# Side-chain edits in a minibinder against BgtE-20055

The site on BgtE-20055, from *Blumeria graminis*, posed a problem of mixed chemistry: aromatic and aliphatic side chains lay among charged and amide groups on strands and loops. A binder had to cover greasy surface without stranding polar neighbours.

Target sequence: MKFFTIGSVSALFCILGPVTAMSNKSKQQPLPVPKPNQEFTMSCQNGNSYEKSQLVLAVQTAKQVMGPNNTHNGYPFRLNWPPYEIPGQLWYYPVAEGQGIQDFVVFNTDDQIAGVVTRHVFNGQEIFRPCEII

Starting 75-residue minibinder: GPIRLYAQVKNKNKPDAEPKNFALTLERIKKSKKGDLYKATRDDDGSELIFEVLESEIPKAIAEEVELINKAENQ

Predicted structure:
């Protein structure tokens, strides 16, 4: 029996499965957010990094696009998943423009930065990979 | 550090239902000639998947797998 696939396809379940009775679920931990009064860098696994000042500017631009009633078309879009350790509705906005842009600043209704995510889209399915706080 | 991936999958058969949220942690467990061997663990139930893939292909592999899981769980 094959337990994994080479090169392109398919995962195999572990036959024993999770110990569902013992491991109800791992604690779902919201993602940590940078402290608002500290400098930080967001480091993404694609090799891109973003300083706080770049992200602040991107949030300001996103707010100009949104206007007072959030009646804009396109970005910023609401982000309902993943969860972050910050209150309010989350939004995401590109941190660079052009073909191949995949990184987005995540911010809340008070313009506080929650982080950066890289988005991948396959067959209409969005996958988000959070960047790390440095 | 470990790879964290997040997906939100809608149930096409119940369009008014809330989407199902997936959070997965991946660890590289072995290097291989055609890619590395990864173990993906679901946060909500601790279930594990093992697959062999290039690191750049991880998001695609996860997108395909969460769709299959969602279909199986929403039948």
């Amino acid at each position: 029996m094959k337990f994994f696939t080479i090169g392109s396809v398919s995962a195999l379940f572990c036959i024993l499965g999770p110990v569902t009775a013992m491991s109800n679920k791992s604690k779902q931990q919201p993602l940590p957010v940078p402290k608002p009064n500290q400098e930080f860098t967001m480091s993404c696994q694609n090799g891109n990094s973003y300083e706080k000042s770049q992200l602040v500017l991107a949030v300001q631009t996103a707010k100009q696009v949104m206007g007072p009633n959030n009646t804009h078309n396109g970005y910023p879009f609401r982000l309902n998943w993943p969860p972050y350790e910050i209150p309010g509705q989350l939004w995401y906005y590109p941190v660079a423009e052009g073909q191949g842009i995949q990184d987005f600043v995540v911010f809340n209704t008070d313009d506080q930065i929650a982080g950066v995510v890289t988005r991948h889209v396959f067959n209409g399915q969005e996958i988000f990979r959070p960047c790390e706080i440095i | 550090g470990p790879i964290r991936l997040y997906a939100q999958v809608k149930n096409k058969n119940k369009p008014d239902a809330e989407p199902k949220n997936f959070a997965l942690t991946l660890e590289r467990i072995k290097k291989s000639k055609k890619g590395d061997l990864y173990k993906a663990t679901r946060d909500d139930d601790g279930s594990e998947l093992i697959f062999e893939v290039l690191e750049s292909e991880i998001p695609k592999a996860i997108a395909e797998e969460v769709e299959l899981i969602n279909k199986a769980e929403n039948q």

All structures and effects on binding came from computational prediction, and none was measured. Each mutant was compared with the baseline, the best design up to that point. Residues belong to the binder unless identified as the target's.

## L26F

L26, in strand 2, had no stable contact with the target. Relative to the baseline, predicted binding deteriorated. F26 made none either, while Q8 lost its hydrogen bond to target Q125, suggesting an indirect effect of the larger ring.

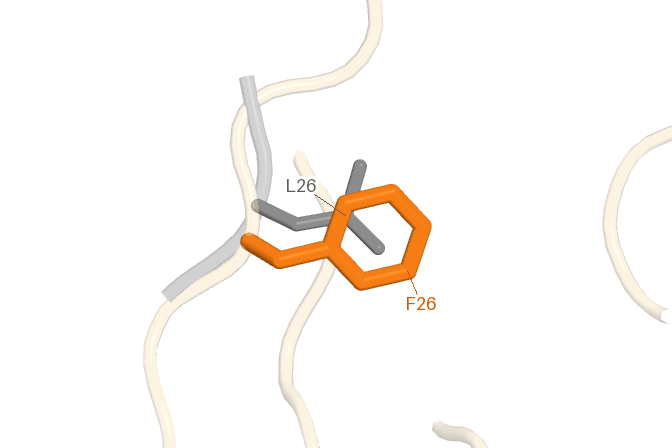
L26F, with the old side chain gray and the new one orange; target residues, blue in close-ups, are too distant to appear. In every panel, a dashed line is a polar contact in that particular model; only those that persist from model to model count as bonds in the text.

## N21L

N21, in strand 2, lay against target W81. The mutant's predicted affinity sank below the baseline. Leucine still reached W81, but the binder moved and F22 lost its backbone hydrogen bond there. Greater hydrophobicity apparently offered no advantage.

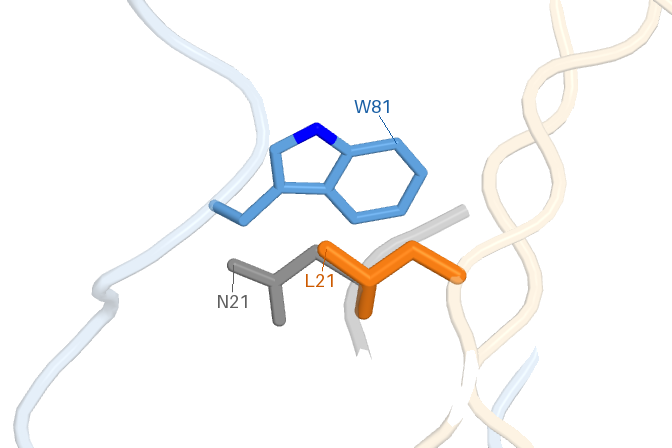
N21L beside target W81.

## F22M

The backbone of F22, in strand 2, was hydrogen-bonded to target W81. The binder bearing F22M was predicted to engage less tightly than the baseline. M22 only grazed W81 in an altered pose, so the ring may have helped position the backbone.

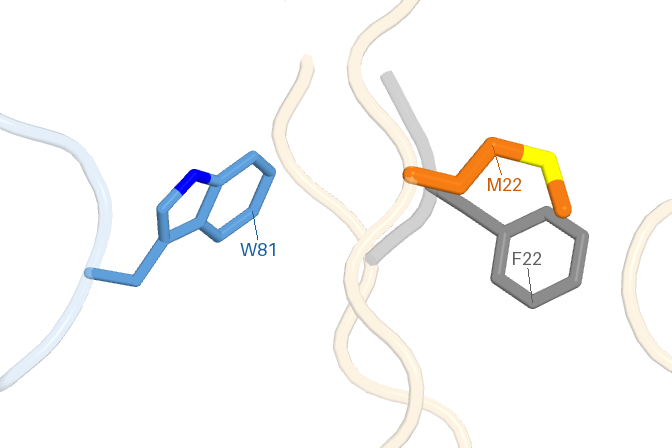
F22M beside target W81.

## E52Y and E73A

E52, in strand 4, brushed target T5; E73, in the helix, had no lasting partner. Computed binding deteriorated. Y52 reached target F3 and A73 stayed uninvolved, but the repositioned Q8 left target W81, perhaps offsetting the new aromatic contact.

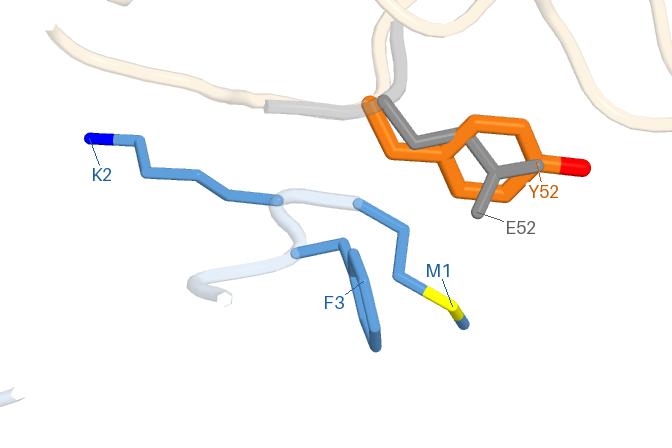
E52Y near target M1, K2 and F3, with the old binder superposed on the new pose.

## L49K

L49, in strand 4, rested against target F13. Predicted affinity rose above the baseline, and the edit was carried forward. The binder resettled with K49 against target F3 and F4, and F51 exchanged target A11 for F3. Lysine's hydrocarbon stem could plausibly meet these rings while its charge stayed solvated.

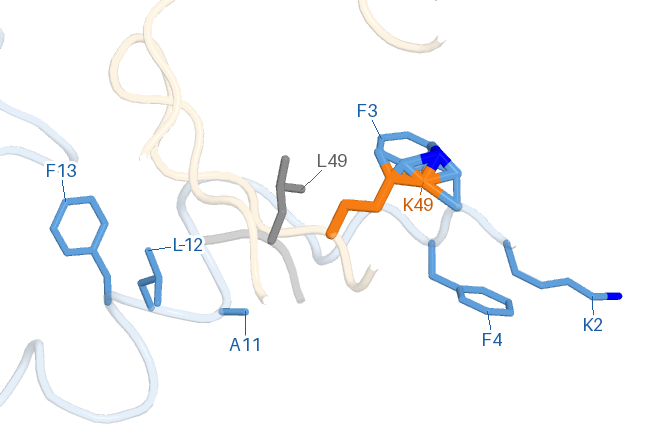
L49K with target F3, F4, F13 and neighbours.

## D16S

The loop residue D16 made no persistent target contact. The binder bearing D16S was expected to engage about as tightly as the baseline, which was retained. S16 was equally detached and, despite some movement of the binder, the charge appeared dispensable.

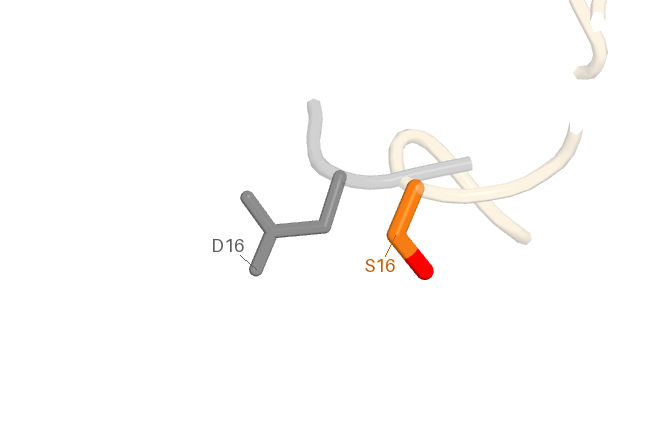
D16S, with no target residue close enough to draw.

## A7V and A63E

A7, in strand 1, made a backbone hydrogen bond to target W81, and helical A63 nestled against target F122, Q125 and I127. Predicted binding deteriorated sharply. V7 kept the bond and added I127, whereas E63 retained only F122. A carboxylate probably suited this largely nonpolar patch poorly, although neither edit was tested alone.

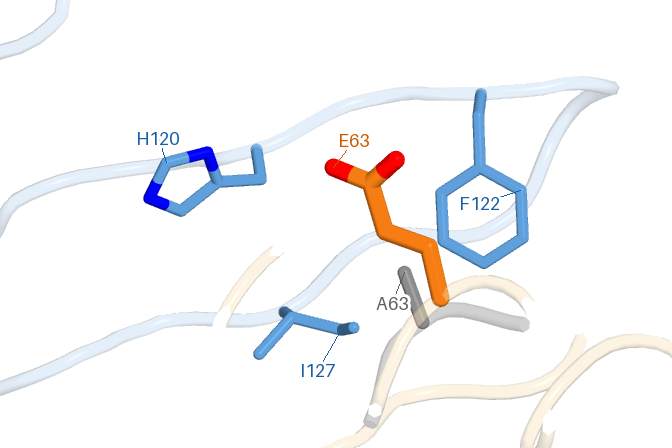
A63E near target H120, F122 and I127, with the old binder superposed on the new pose.

## G46E and E55K

G46, in a loop, had no regular partner, while helical E55 formed a salt bridge with target R129. Modelled affinity fell below the baseline. E46 only skimmed target K27, and K55 target Q45. The lost bridge was a plausible cause, but so was reduced loop flexibility.

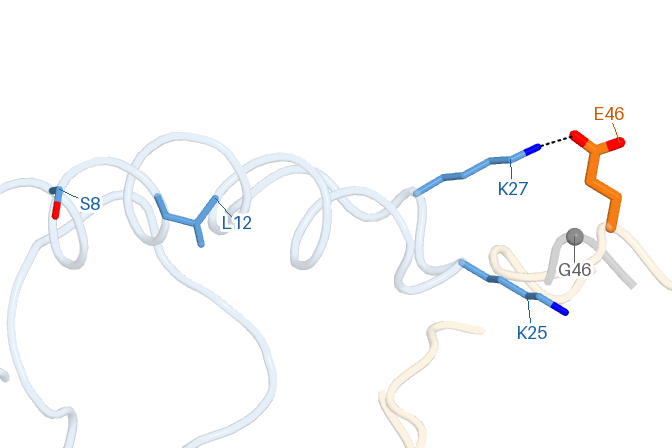
G46E near target S8, L12, K25 and K27.

## L5F and E65A

L5, in strand 1, lay across target I127 and R129, and helical E65 touched target F3. This mutant was predicted to engage less tightly. F5 kept both partners, A65 had none, and I3 slipped off target R129. Either added bulk or the shortened helix side chain could have been responsible.

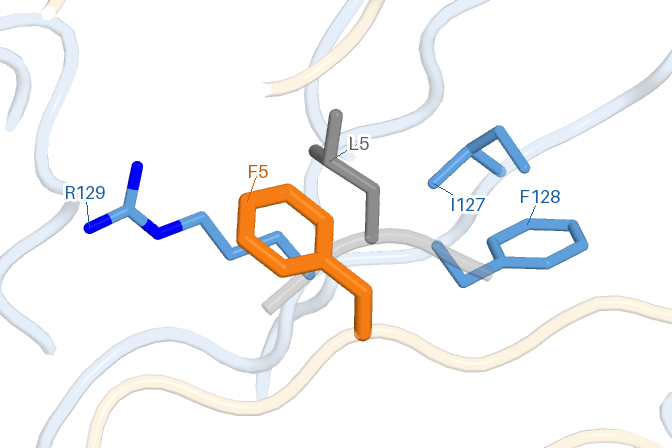
L5F beside target I127, F128 and R129.

## L5Q

L5Q replaced the same leucine, against target I127 and R129, with a neutral amide. Predicted binding persisted essentially unchanged, and leucine was kept. Q5 touched only I127, but new hydrogen bonds, from Q8 to target Q125 and E55 to target Q45, may have compensated.

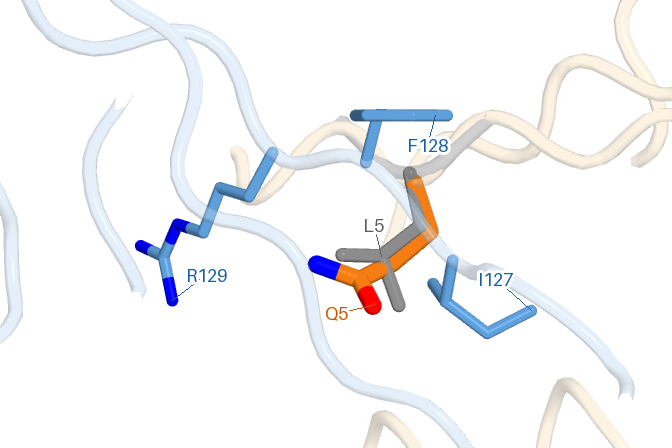
L5Q beside target I127, F128 and R129.

## K60N

Helical K60 leaned on target F122. The mutant's computed affinity dropped below the baseline. N60 scarcely reached the ring, and A63 left target Q125 as the binder moved. Asparagine was probably too short to replace lysine's stem.

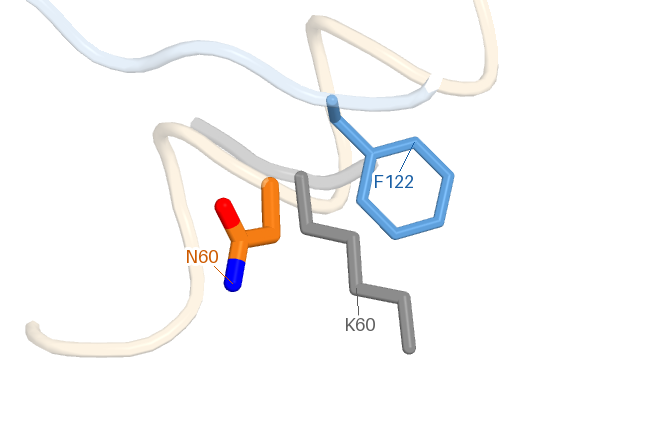
K60N beside target F122.

## Y6L and K60R

Y6, in strand 1, contacted target L31, W81, P82 and P130 and paired its backbone with target F128; K60 touched target F122. The mutant was predicted to engage far less tightly. R60 kept F122 and L6 kept the pairing, but L6 met only W81 and F128, and A7, N21 and F22 lost their hold on W81. Removing the broad ring was the likelier cause, though it was not isolated.

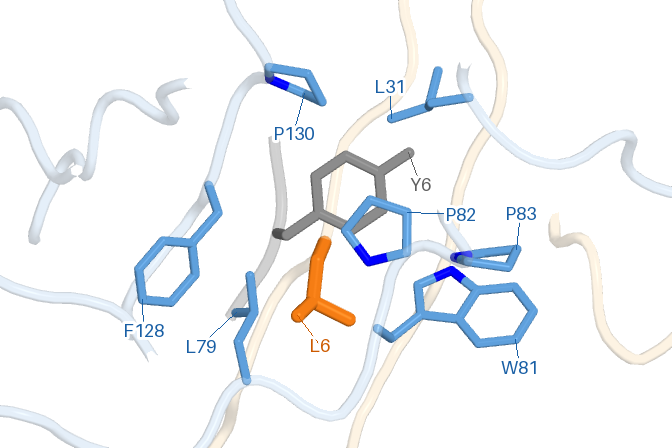
Y6L among target L31, W81, P82, F128, P130 and neighbours.

## R4M and F51E

R4, in strand 1, lightly touched target F128, R129 and P130; F51, in strand 4, rested on target F3. Modelled binding deteriorated greatly. M4 remained marginal, while E51 and K49 both lost F3. Exchanging an aromatic ring for a charge may have undone this patch, though R4M could also have contributed.

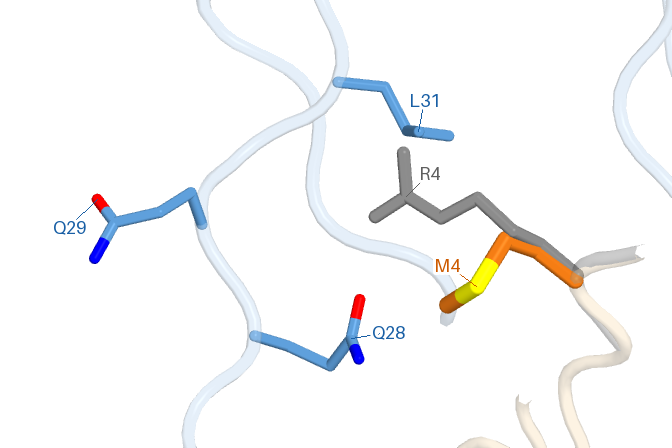
R4M near target Q28, Q29 and L31.

## P59N and A61I

In the helix, P59 sat against target H120 and F122, whereas A61 had no consistent partner. Predicted affinity sank far below the baseline. N59 hardly met F122, I61 gained nothing, and the binder shifted. Proline's compact ring may have seated the helix, but the edits could not be separated.

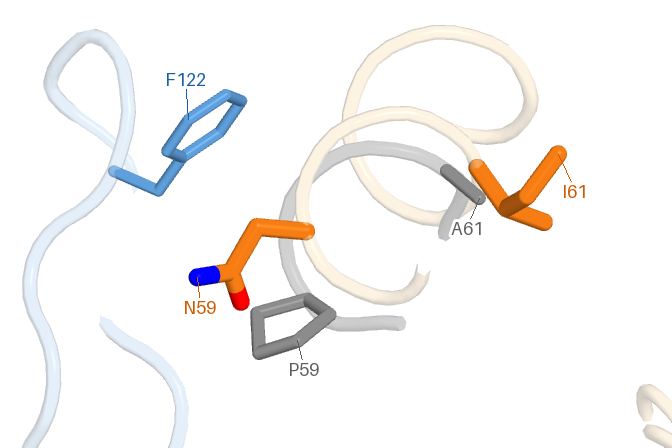
P59N and A61I with target F122, the old binder superposed on the new pose.

## F51W

F51W enlarged the ring that rested on target F3. The mutant was expected to engage less tightly than the baseline. W51 only brushed target K2 and F3, and A63 lost target Q125 and I127. The indole was presumably a poorer fit, so aromatic character alone seemed insufficient.

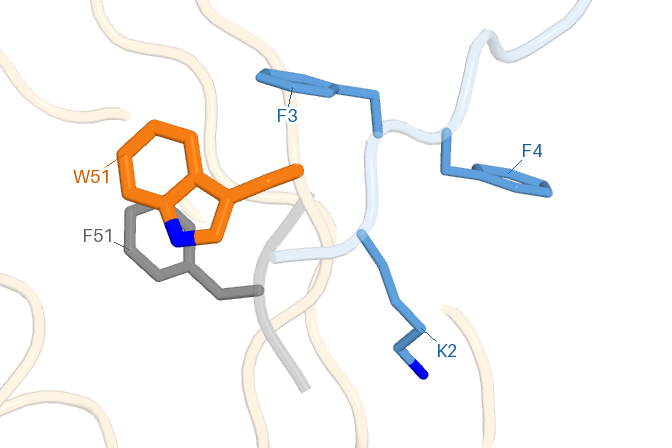
F51W near target K2, F3 and F4, with the old binder superposed on the new pose.

## I50E and E65F

I50, in strand 4, grazed target K2 and F4, and helical E65 touched target F3. Predicted binding improved, and both edits entered the baseline. In the new pose, E50 had no stable partner, F65 lay against target I127, and D43 hydrogen-bonded to target S26. Covering isoleucine with a nonpolar ring offered a plausible explanation, although I50E may have assisted the rearrangement.

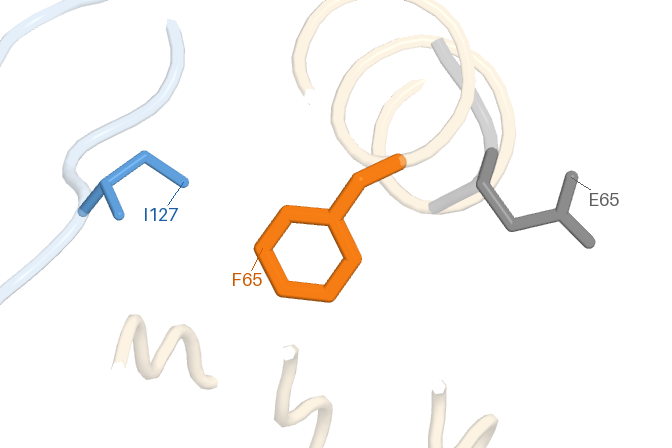
E65F beside target I127, with the old binder superposed on the new pose.

## L5R

L5 still bridged target I127 and R129 in the updated baseline. With L5R, computed affinity fell far below that baseline. R5 kept both contacts but brought its positive charge near R129, which I3 no longer touched. Repulsion was the likely reason, consistent with the tolerance of neutral glutamine.

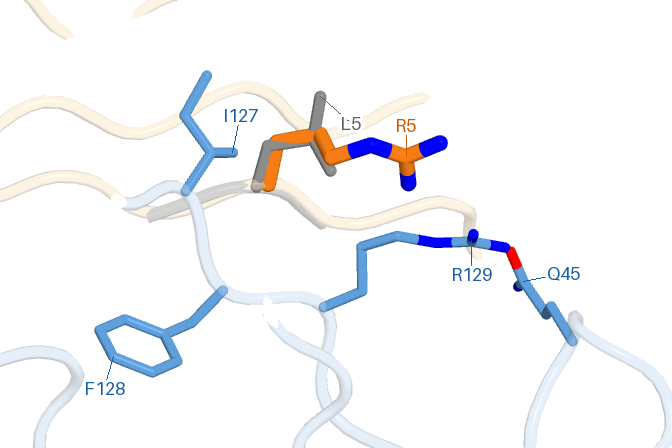
L5R near target Q45, I127, F128 and R129.

## R4F and N21M

R4 skimmed target L31, F128, R129 and P130, while N21 lay against target W81. The mutant was predicted to engage less tightly. F4 remained peripheral and M21 kept W81, so the contacts did not explain the decline.

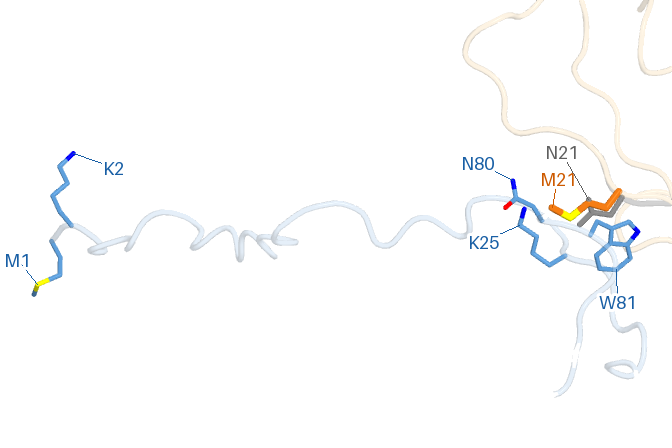
N21M near target K25, N80, W81 and neighbours.

## What the predictions favored

The best design carried L49K, I50E and E65F. Its interface was modelled with confidence, and its predicted binding was far better than that of the starting design.

Final sequence: GPIRLYAQVKNKNKPDAEPKNFALTLERIKKSKKGDLYKATRDDDGSEKEFEVLESEIPKAIAEFVELINKAENQ

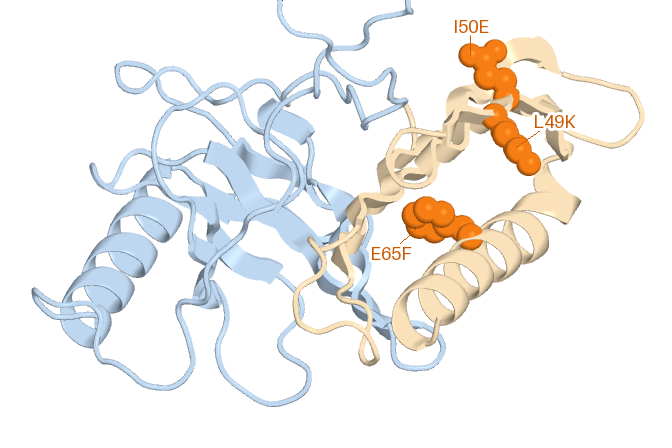
The final complex, with the target pale blue, the binder pale orange and side chains differing from the start as orange spheres.

The predictions favored a strand paired with target F128, with tyrosine at position 6 against target W81, P82 and P130. Q8, N21 and F22 also met W81; asparagine at 21 and phenylalanine at 22 outperformed their nonpolar replacements. I3 and L5 covered target R129, with position 5 suiting leucine or glutamine.

On the helix, nonpolar I62, F65 and V66 covered target F122 and I127, while N70 and E73 hydrogen-bonded to target Q125. D43 and the G46 backbone bonded to the target loop spanning N24 to Q28. K49 helped when introduced, although it was not among the final interface contacts.

The clearest feature to avoid was positive charge at position 5, beside target R129. The predictions also disfavored F26, W51 and N60 and, less certainly because the edits were paired, removing the Y6 or P59 rings or placing glutamate at 51 or 63.